User: The target is a phosphopantetheine-binding protein from Eubacteriales.

Target sequence: MSETEKRVKDIWSEVFHTSDIALTDNFFEIGGDSIKGMQIITKLNQQLSFIEVTDFFEYQTIADIAAKIDQDYSWRE

Starting antibody Fv: VH: EVQLVESGPGLVQPSQSLSITCTVSGFDLNLDNVHWVRQSPGKGLEWLGVINGRGKTEYNAAFISRLSITKDNSKSQVFFKMNSLQPNDTAVYYCDRNKRGQQRLDYWGQGTLVTVSA VL: DVLMTQSPLSLPVSLGDQASISCRSSQTLLSSKGINYLEWYLQKPGQSPKLLIYKASNRYYGVPDRFSGSGSGTDFTLKISRVEAEDLGVYYCFQTLHDPPTFGGGTKLEIK

Folding the sequences together gives this model.
């Protein structure tokens, strides 16, 4: 589990009130809604990296959003 | 305007450590990457390593045991440290900007000559 | 490490001539996405290297159109259509597909 994945998981765990979330769990399938989505986006933007609402709908797992964040800082294309 | 300026000791005795500071302006170290490259008569241009906007590093495997790259974003400075220098480490050392997501070295410092006495 | 072999080592020219510089790599520089990660740099006397060409054929901002890069895979060429005095110096190719990134040995463009 990458450092970015750990940090994203901590944010999701806070919003869902559980640490029982797999890196590949889909946000909407585990009970995510628009309120939880905005809470996660707000916390990500405050604590980790700027994420747009459109990115959140494209990258719907902890693993996917963490990879997006890491790619945005990569020296490689 | 993007600028990078290397500042180093000039002369280093064998087995000692080298420390070089790269002071940058015109871009954000929180976003963009800084690479280190050296140029020597014996081996030409050699890529040494990189630090990204988040502080993650990658090193040339030939140097990884003795090289450390760090930075202080608030001071706009990148720090290069290499241990156990030998005379064949005599080279001009450069820091180079790589804008994130653009895989190329678009700005180079003027370089600093480091001589390791024989 | 990927070996980058440049030829010629020295290229004497007259002003106004066309110049052609070769770079060959020991492994392909063509990525799975169809991009060649090959760059060209010019180091003028007393200066640091400056970026000329990236992704084999794209000119960097401010680089005159008399410079052109071509090639794919393992065989790359830099051409200068009409050499000017400001073009003199050492040209280096550089690959960033494989770790570590590696430079060619250089080609010195000089006046006859």
């Amino acid at each position: 589990m990458s450092e970015t994945e750990k940090r994203v998981k901590d944010i999701w765990s806070e919003v869902f009130h559980t640490s029982d979330i797999a890196l590949t769990d889909n946000f909407f399938e585990i009970g995510g809604d628009s309120i939880k989505g905005m809470q996660i986006i707000t916390k990500l933007n405050q604590q980790l990296s700027f994420i747009e609402v459109t990115d959140f709908f494209e990258y719907q797992t902890i693993a996917d959003i963490a990879a997006k964040i890491d790619q945005d800082y990569s020296w490689r294309e | 305007e993007v600028q990078l300026v290397e500042s180093g000791p000039g002369l280093v005795q064998p087995s000692q450590s080298l420390s070089i500071t790269c002071t940058v302006s015109g871009f954000d170290l929180n976003l963009d990457n800084v690479h280190w490259v050296r140029q020597s008569p014996g081996k030409g241009l050699e890529w040494l390593g990189v630090i990204n906007g988040r502080g993650k590093t990658e090193y040339n495997a030939a140097f990884i045991s003795r090289l450390s790259i760090t930075k202080d974003n608030s001071k706009s400075q990148v720090f290069f440290k290499m241990n156990s220098l030998q005379p064949n480490d005599t080279a001009v050392y450069y820091c180079d900007r790589n804008k994130r997501g653009q895989q190329r070295l678009d700005y180079w410092g003027q370089g600093t000559l480091v001589t390791v006495s024989a | 490490d990927v070996l980058m072999t440049q030829s010629p080592l020295s290229l004497p020219v007259s002003l106004g001539d066309q110049a052609s510089i070769s770079c060959r790599s020991s492994q392909t520089l063509l990525s799975s996405k169809g991009i060649n990660y090959l760059e060209w740099y010019l180091q003028k006397p007393g200066q640091s290297p400056k970026l000329l060409i990236y992704k084999a054929s794209n000119r960097y901002y401010g680089v005159p159109d008399r410079f052109s890069g071509s090639g794919s895979g393992t065989d790359f060429t830099l051409k200068i259509s009409r050499v000017e005095a400001e073009d003199l110096g050492v040209y280096y190719c550089f690959q960033t597909l494989h770790d570590p990134p590696t430079f060619g040995g250089g080609t010195k463009l000089e006046i006859k």

Advisor: All structures and binding outcomes here are computational estimates, and none has been measured.

User: Numbering each chain sequentially, what does heavy-chain G53K/G101S/R104T do in the first trial?

Advisor: Predicted affinity is essentially unchanged. Neither the start nor this variant of CDR-H2 and CDR-H3 settles into a reliable pose, so there are no contacts to compare. The start remains the running best.

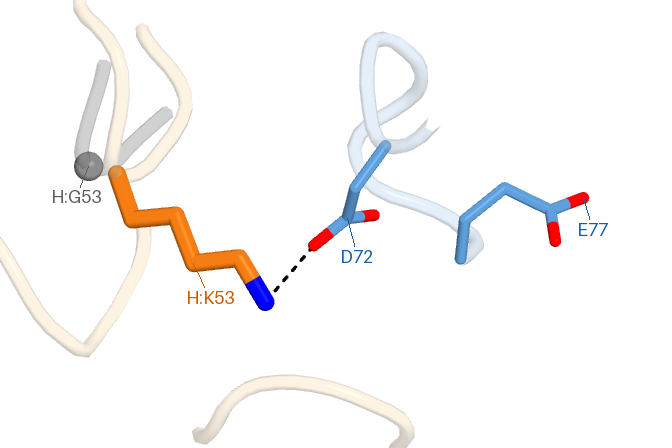
Heavy-chain G53K with target Asp72 and Glu77, showing the old side chain in gray, the new in orange and target residues in blue. Throughout, dashed lines are the polar contacts of just the one model drawn; the description keeps to bonds found in a majority of the models.

User: What about heavy-chain R54E/G101S with light-chain Y37K?

Advisor: Predicted affinity falls. The substitutions reverse a charge in CDR-H2, add a hydroxyl in CDR-H3 and remove a ring from CDR-L1, but the placement is too uncertain to explain the decline.

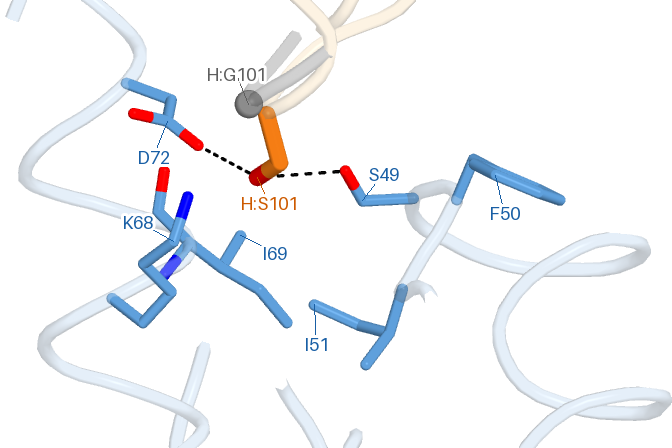
Heavy-chain G101S with target residues including Ser49, Phe50 and Ile51.

User: And heavy-chain H35Y/G53S?

Advisor: This is a poorer predicted binder than the start. Both side chains grow, in CDR-H1 and CDR-H2, but again no dependable pose shows why that matters.

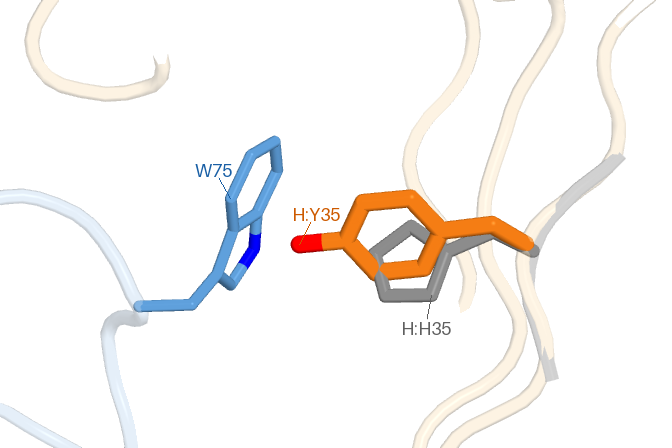
Heavy-chain H35Y with target Trp75.

User: How does heavy-chain N30F fare alone?

Advisor: Predicted affinity holds about level. An aromatic ring at this CDR-H1 position is not enough to establish a clear binding mode.

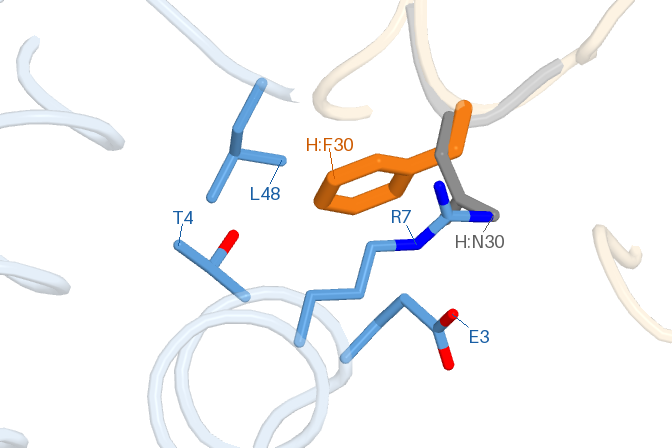
Heavy-chain N30F with target Glu3, Thr4, Arg7 and Leu48.

User: What comes of heavy-chain R54Y/E58W/G101H?

Advisor: There is little change in predicted affinity. New rings in CDR-H2 and CDR-H3 leave the pose unresolved, and the start is still the running best.

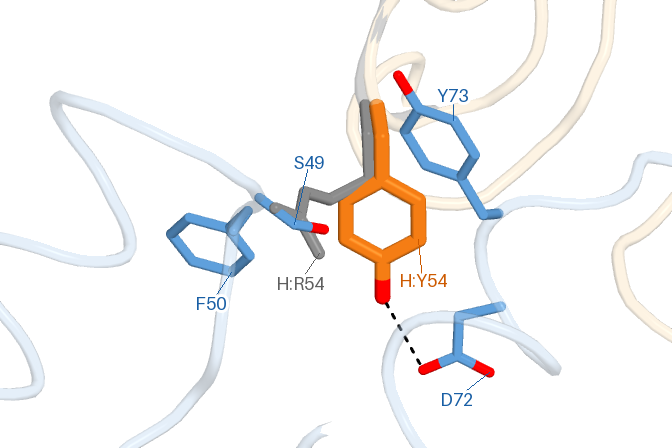
Heavy-chain R54Y with target Ser49, Phe50, Asp72 and Tyr73.

User: And heavy-chain N30F/R100Y with light-chain L97E?

Advisor: Predicted affinity rises sharply, making this the running best. A well-defined pose appears, with heavy-chain Phe30 lying against the target's helical Glu3, Thr4 and Arg7. Heavy-chain Tyr100, in CDR-H3, rests on target Leu48, Ser49 and Tyr73 and hydrogen-bonds to Ser49 and the Phe50 backbone. Tyrosine plausibly suits this partly greasy, partly polar patch. Light-chain Glu97, in CDR-L3, makes no lasting contact. N30F did little alone, so at least one companion matters, but the credit stays with the combination.

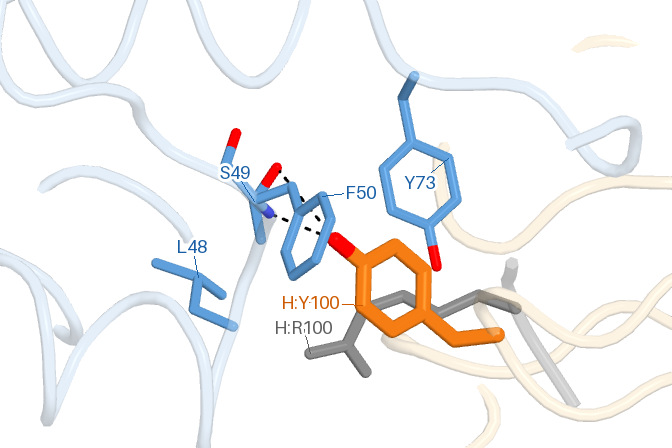
Heavy-chain R100Y with target Leu48, Ser49, Phe50 and Tyr73.

User: Building on that, what does heavy-chain V50L do?

Advisor: Predicted affinity hardly moves, and the running best keeps valine. Either side chain at this CDR-H2 position leans on target Trp75. Heavy-chain Asn33 and the Gly53 backbone gain hydrogen bonds to target Tyr73, while heavy-chain Tyr100 loses its bond to target Phe50, perhaps an even trade.

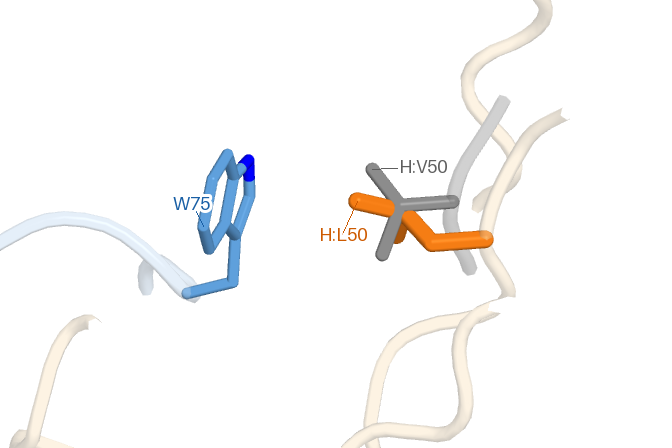
Heavy-chain V50L with target Trp75.

User: What about heavy-chain Q103V?

Advisor: It is a poorer predicted binder. This CDR-H3 glutamine runs along target Trp75, Arg76 and Glu77, hydrogen-bonding to Glu77 through both its backbone and its side chain. Valine touches only Arg76. Glu77 also loses its salt bridge with heavy-chain Arg104 and its hydrogen bond with light-chain Tyr37, and heavy-chain Asn98 leaves Trp75. Glutamine's reach and amide probably help hold the target's tail in place.

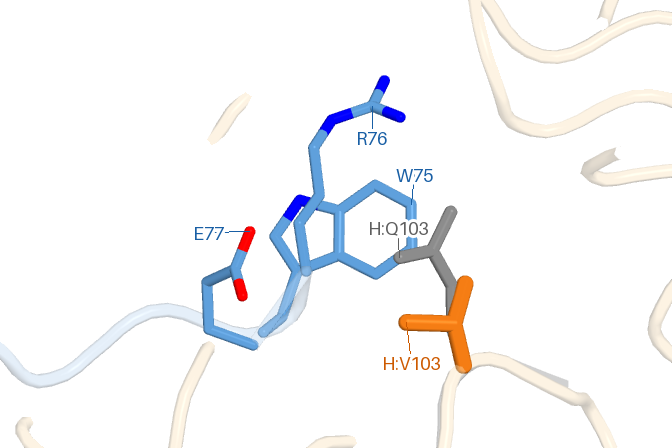
Heavy-chain Q103V with target Trp75, Arg76 and Glu77.

User: And heavy-chain D28N/Q102N?

Advisor: Predicted affinity falls steeply, and the pose becomes unreliable. Asp28, in CDR-H1, had a salt bridge with target Arg7, which neutral asparagine cannot form. Gln102, in CDR-H3, only grazed target Glu77. The lost charge is the likelier cause, though the trial does not separate them.

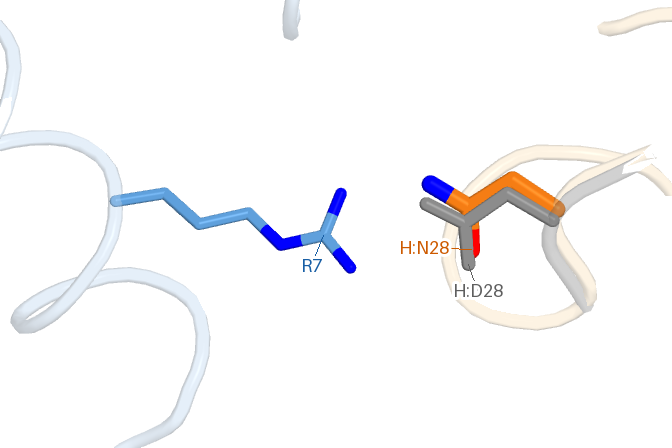
Heavy-chain D28N with target Arg7.

User: How does heavy-chain L31I turn out?

Advisor: It gives a better predicted binder and becomes the running best. Like leucine, isoleucine in this CDR-H1 position meets target Leu48 and hydrogen-bonds through its backbone to target Tyr73. Elsewhere, heavy-chain Tyr100 gains contact with target Phe50, while heavy-chain Asn52 leaves Tyr73. The different branching may seat the loop better, but the contacts do not clearly explain the gain.

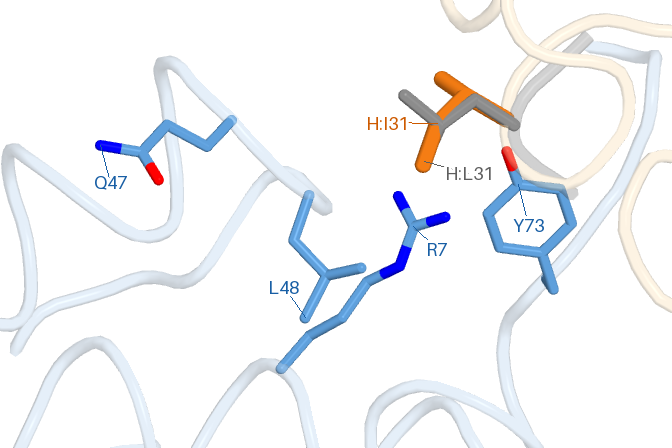
Heavy-chain L31I with target Arg7, Gln47, Leu48 and Tyr73.

User: What happens with heavy-chain V50Y/R54F/R104G?

Advisor: The result is a much poorer predicted binder with no trustworthy pose. Arg54 had a salt bridge with target Asp70, a hydrogen bond to Thr4 and contact with Tyr73, while Arg104 paired with target Glu77. Neither replacement can complement an acid, and Tyr50 may crowd target Trp75 where valine fitted. Any of these could contribute.

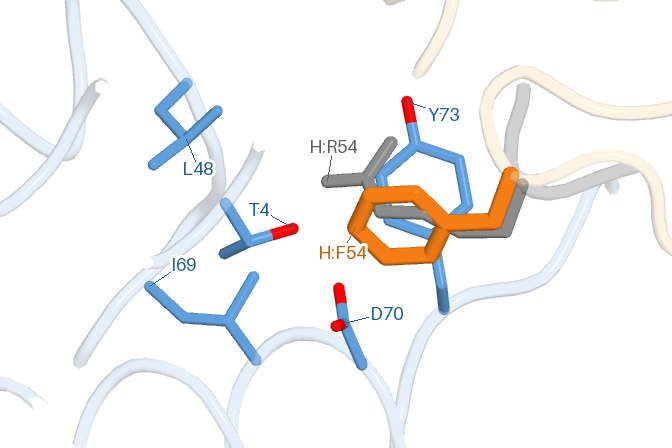
Heavy-chain R54F with target residues including Thr4, Asp70 and Tyr73.

User: And heavy-chain F30G/N98Q?

Advisor: Predicted affinity falls a long way, and the pose shifts. Phe30 covered target Glu3, Thr4, Arg7 and Leu48, whereas glycine has no stable contact. Gln98, in CDR-H3, keeps asparagine's contact with target Trp75 and adds a hydrogen bond to its backbone. However, heavy-chain Asp28, Ile31 and Asn33 lose target Arg7, Leu48 and Trp75, respectively. That suggests the ring anchors CDR-H1, although Gln98 may share responsibility.

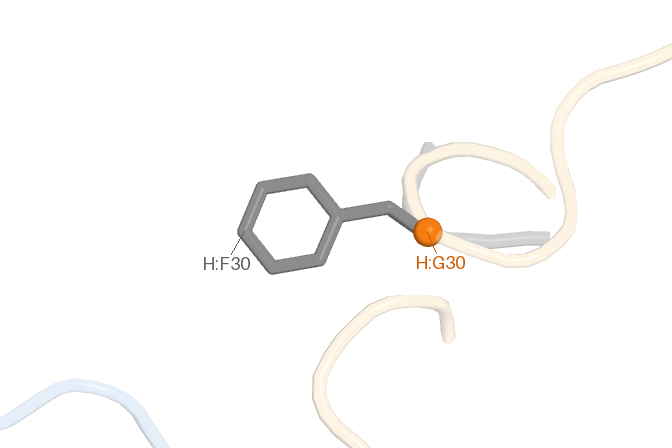
Heavy-chain F30G, with no target residue near enough to draw.

User: What about heavy-chain F30V/I31Y/E58I?

Advisor: This is a far poorer predicted binder, and its placement is uncertain. Valine offers less surface than Phe30, tyrosine may be too bulky where Ile31 met target Leu48, and isoleucine cannot make the hydrogen bond from Glu58, in CDR-H2, to target Trp75. Their separate effects are unknown.

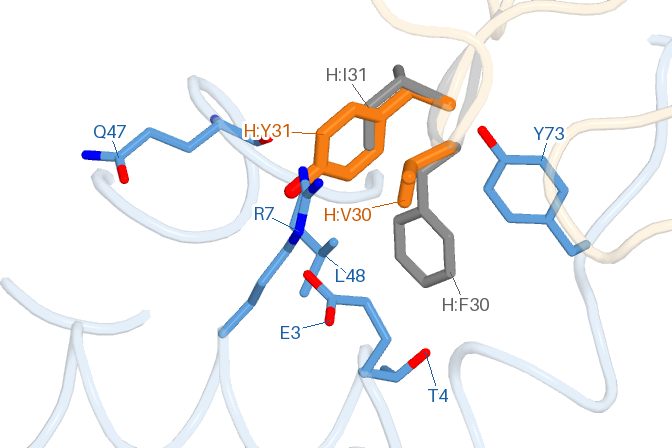
Heavy-chain F30V/I31Y with target residues including Arg7, Leu48 and Tyr73.

User: And heavy-chain I31V/N33H/N98L?

Advisor: Predicted affinity falls heavily. Val31 retains isoleucine's contacts, but both asparagines touched target Trp75 and neither replacement does. His33, in CDR-H1, hydrogen-bonds to target Tyr73 instead, and Leu98 finds no consistent partner. Heavy-chain His35 also leaves Trp75, while heavy-chain Tyr100 loses its Ser49 bond and Phe50 contact on the target. New contacts from heavy-chain Asn52, Gly53 and Lys56 apparently fail to make up for the rearrangement.

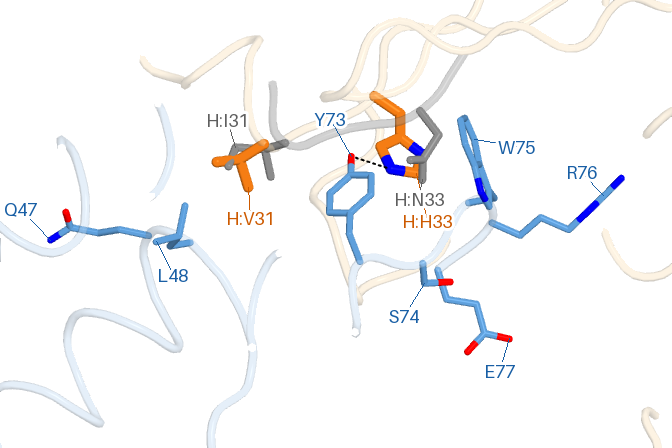
Heavy-chain I31V/N33H with target residues including Leu48, Tyr73 and Trp75.

User: What does heavy-chain N98I with light-chain I35K do?

Advisor: Predicted affinity rises, and this becomes the running best. Ile98 keeps the contact with target Trp75, offering its ring a nonpolar surface. Light-chain Ile35, in CDR-L1, only brushed target Glu77, and lysine makes no persistent contact. Heavy-chain Asn33, Asn52 and Gly53 now engage target Tyr73, while light-chain Pro101 leaves Trp75. Neither substitution is isolated, and since Leu98 missed Trp75 earlier, shape may matter as well as hydrophobicity.

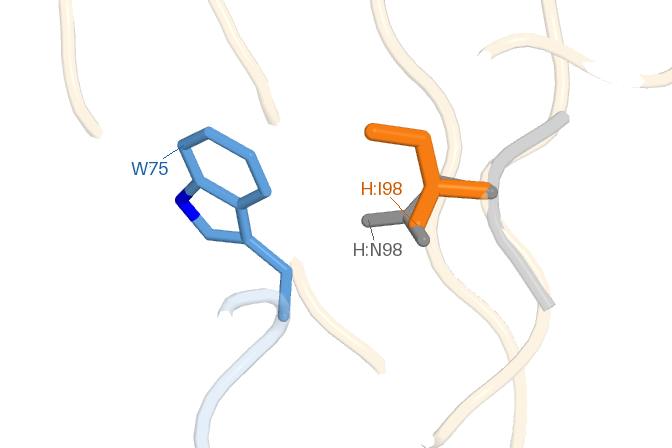
Heavy-chain N98I with target Trp75.

User: And heavy-chain Y100R/Q102K?

Advisor: It is a much poorer predicted binder. Arg100 lies along target Leu48, Ser49, Phe50 and Tyr73, but exchanges tyrosine's hydrogen bonds to Ser49 and the Phe50 backbone for one to the backbone of target Asn45. Lys102 skims target Glu77 much as glutamine did, and heavy-chain Gly53 loses its bond to Tyr73. Tyrosine's rigid ring and hydroxyl probably fit better, though Lys102 may contribute.

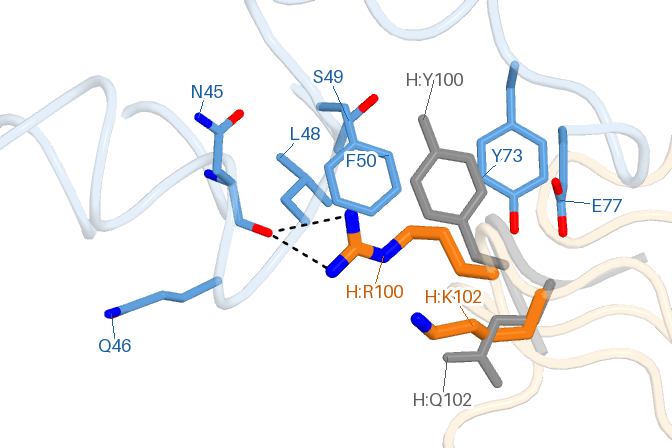
Heavy-chain Y100R/Q102K with target residues including Asn45, Ser49, Phe50 and Glu77.

User: Which design is best overall, and what does this target want?

Advisor: The best carries heavy-chain N30F/L31I/N98I/R100Y and light-chain I35K/L97E. It is a far better predicted binder than the start, with a confidently modelled interface.

Final sequence: VH: EVQLVESGPGLVQPSQSLSITCTVSGFDLFIDNVHWVRQSPGKGLEWLGVINGRGKTEYNAAFISRLSITKDNSKSQVFFKMNSLQPNDTAVYYCDRIKYGQQRLDYWGQGTLVTVSA VL: DVLMTQSPLSLPVSLGDQASISCRSSQTLLSSKGKNYLEWYLQKPGQSPKLLIYKASNRYYGVPDRFSGSGSGTDFTLKISRVEAEDLGVYYCFQTEHDPPTFGGGTKLEIK

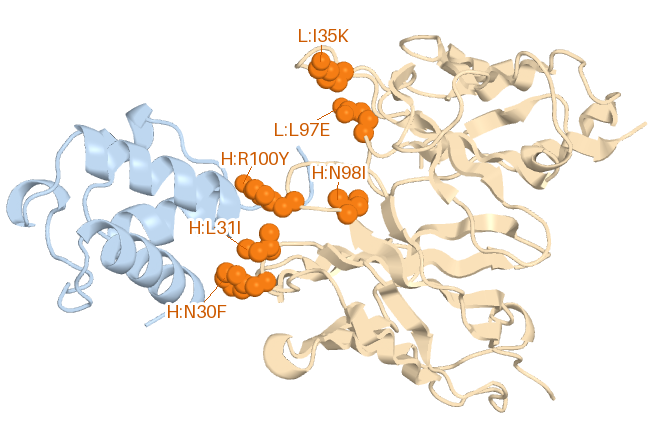
The final complex, with the target pale blue, the binder pale orange and side chains that differ from the start as orange spheres.

The predictions favor heavy-chain Phe30 and Ile31 against the target's helical patch around Arg7 and Leu48, with heavy-chain Tyr100 bonding to the Ser49–Phe50 loop. Target Trp75 suits an enclosure of heavy-chain Asn33, His35, Val50 or Leu50, and Ile98, plus a hydrogen bond from Glu58. Heavy-chain Gln103 supplies the length and polarity to follow the target's tail.

They also favor complementary charges: heavy-chain Asp28 for target Arg7, heavy-chain Arg54 for target Asp70, light-chain Asp99 for target Arg76, and heavy-chain Arg104 and light-chain Lys55 for target Glu77.

They argue against neutralizing those pairs, shrinking heavy-chain Phe30, putting large rings at heavy-chain 31 or 50, or replacing heavy-chain Tyr100 or Gln103. Only the Gln103 warning rests on a single substitution; the others are inferred from combinations.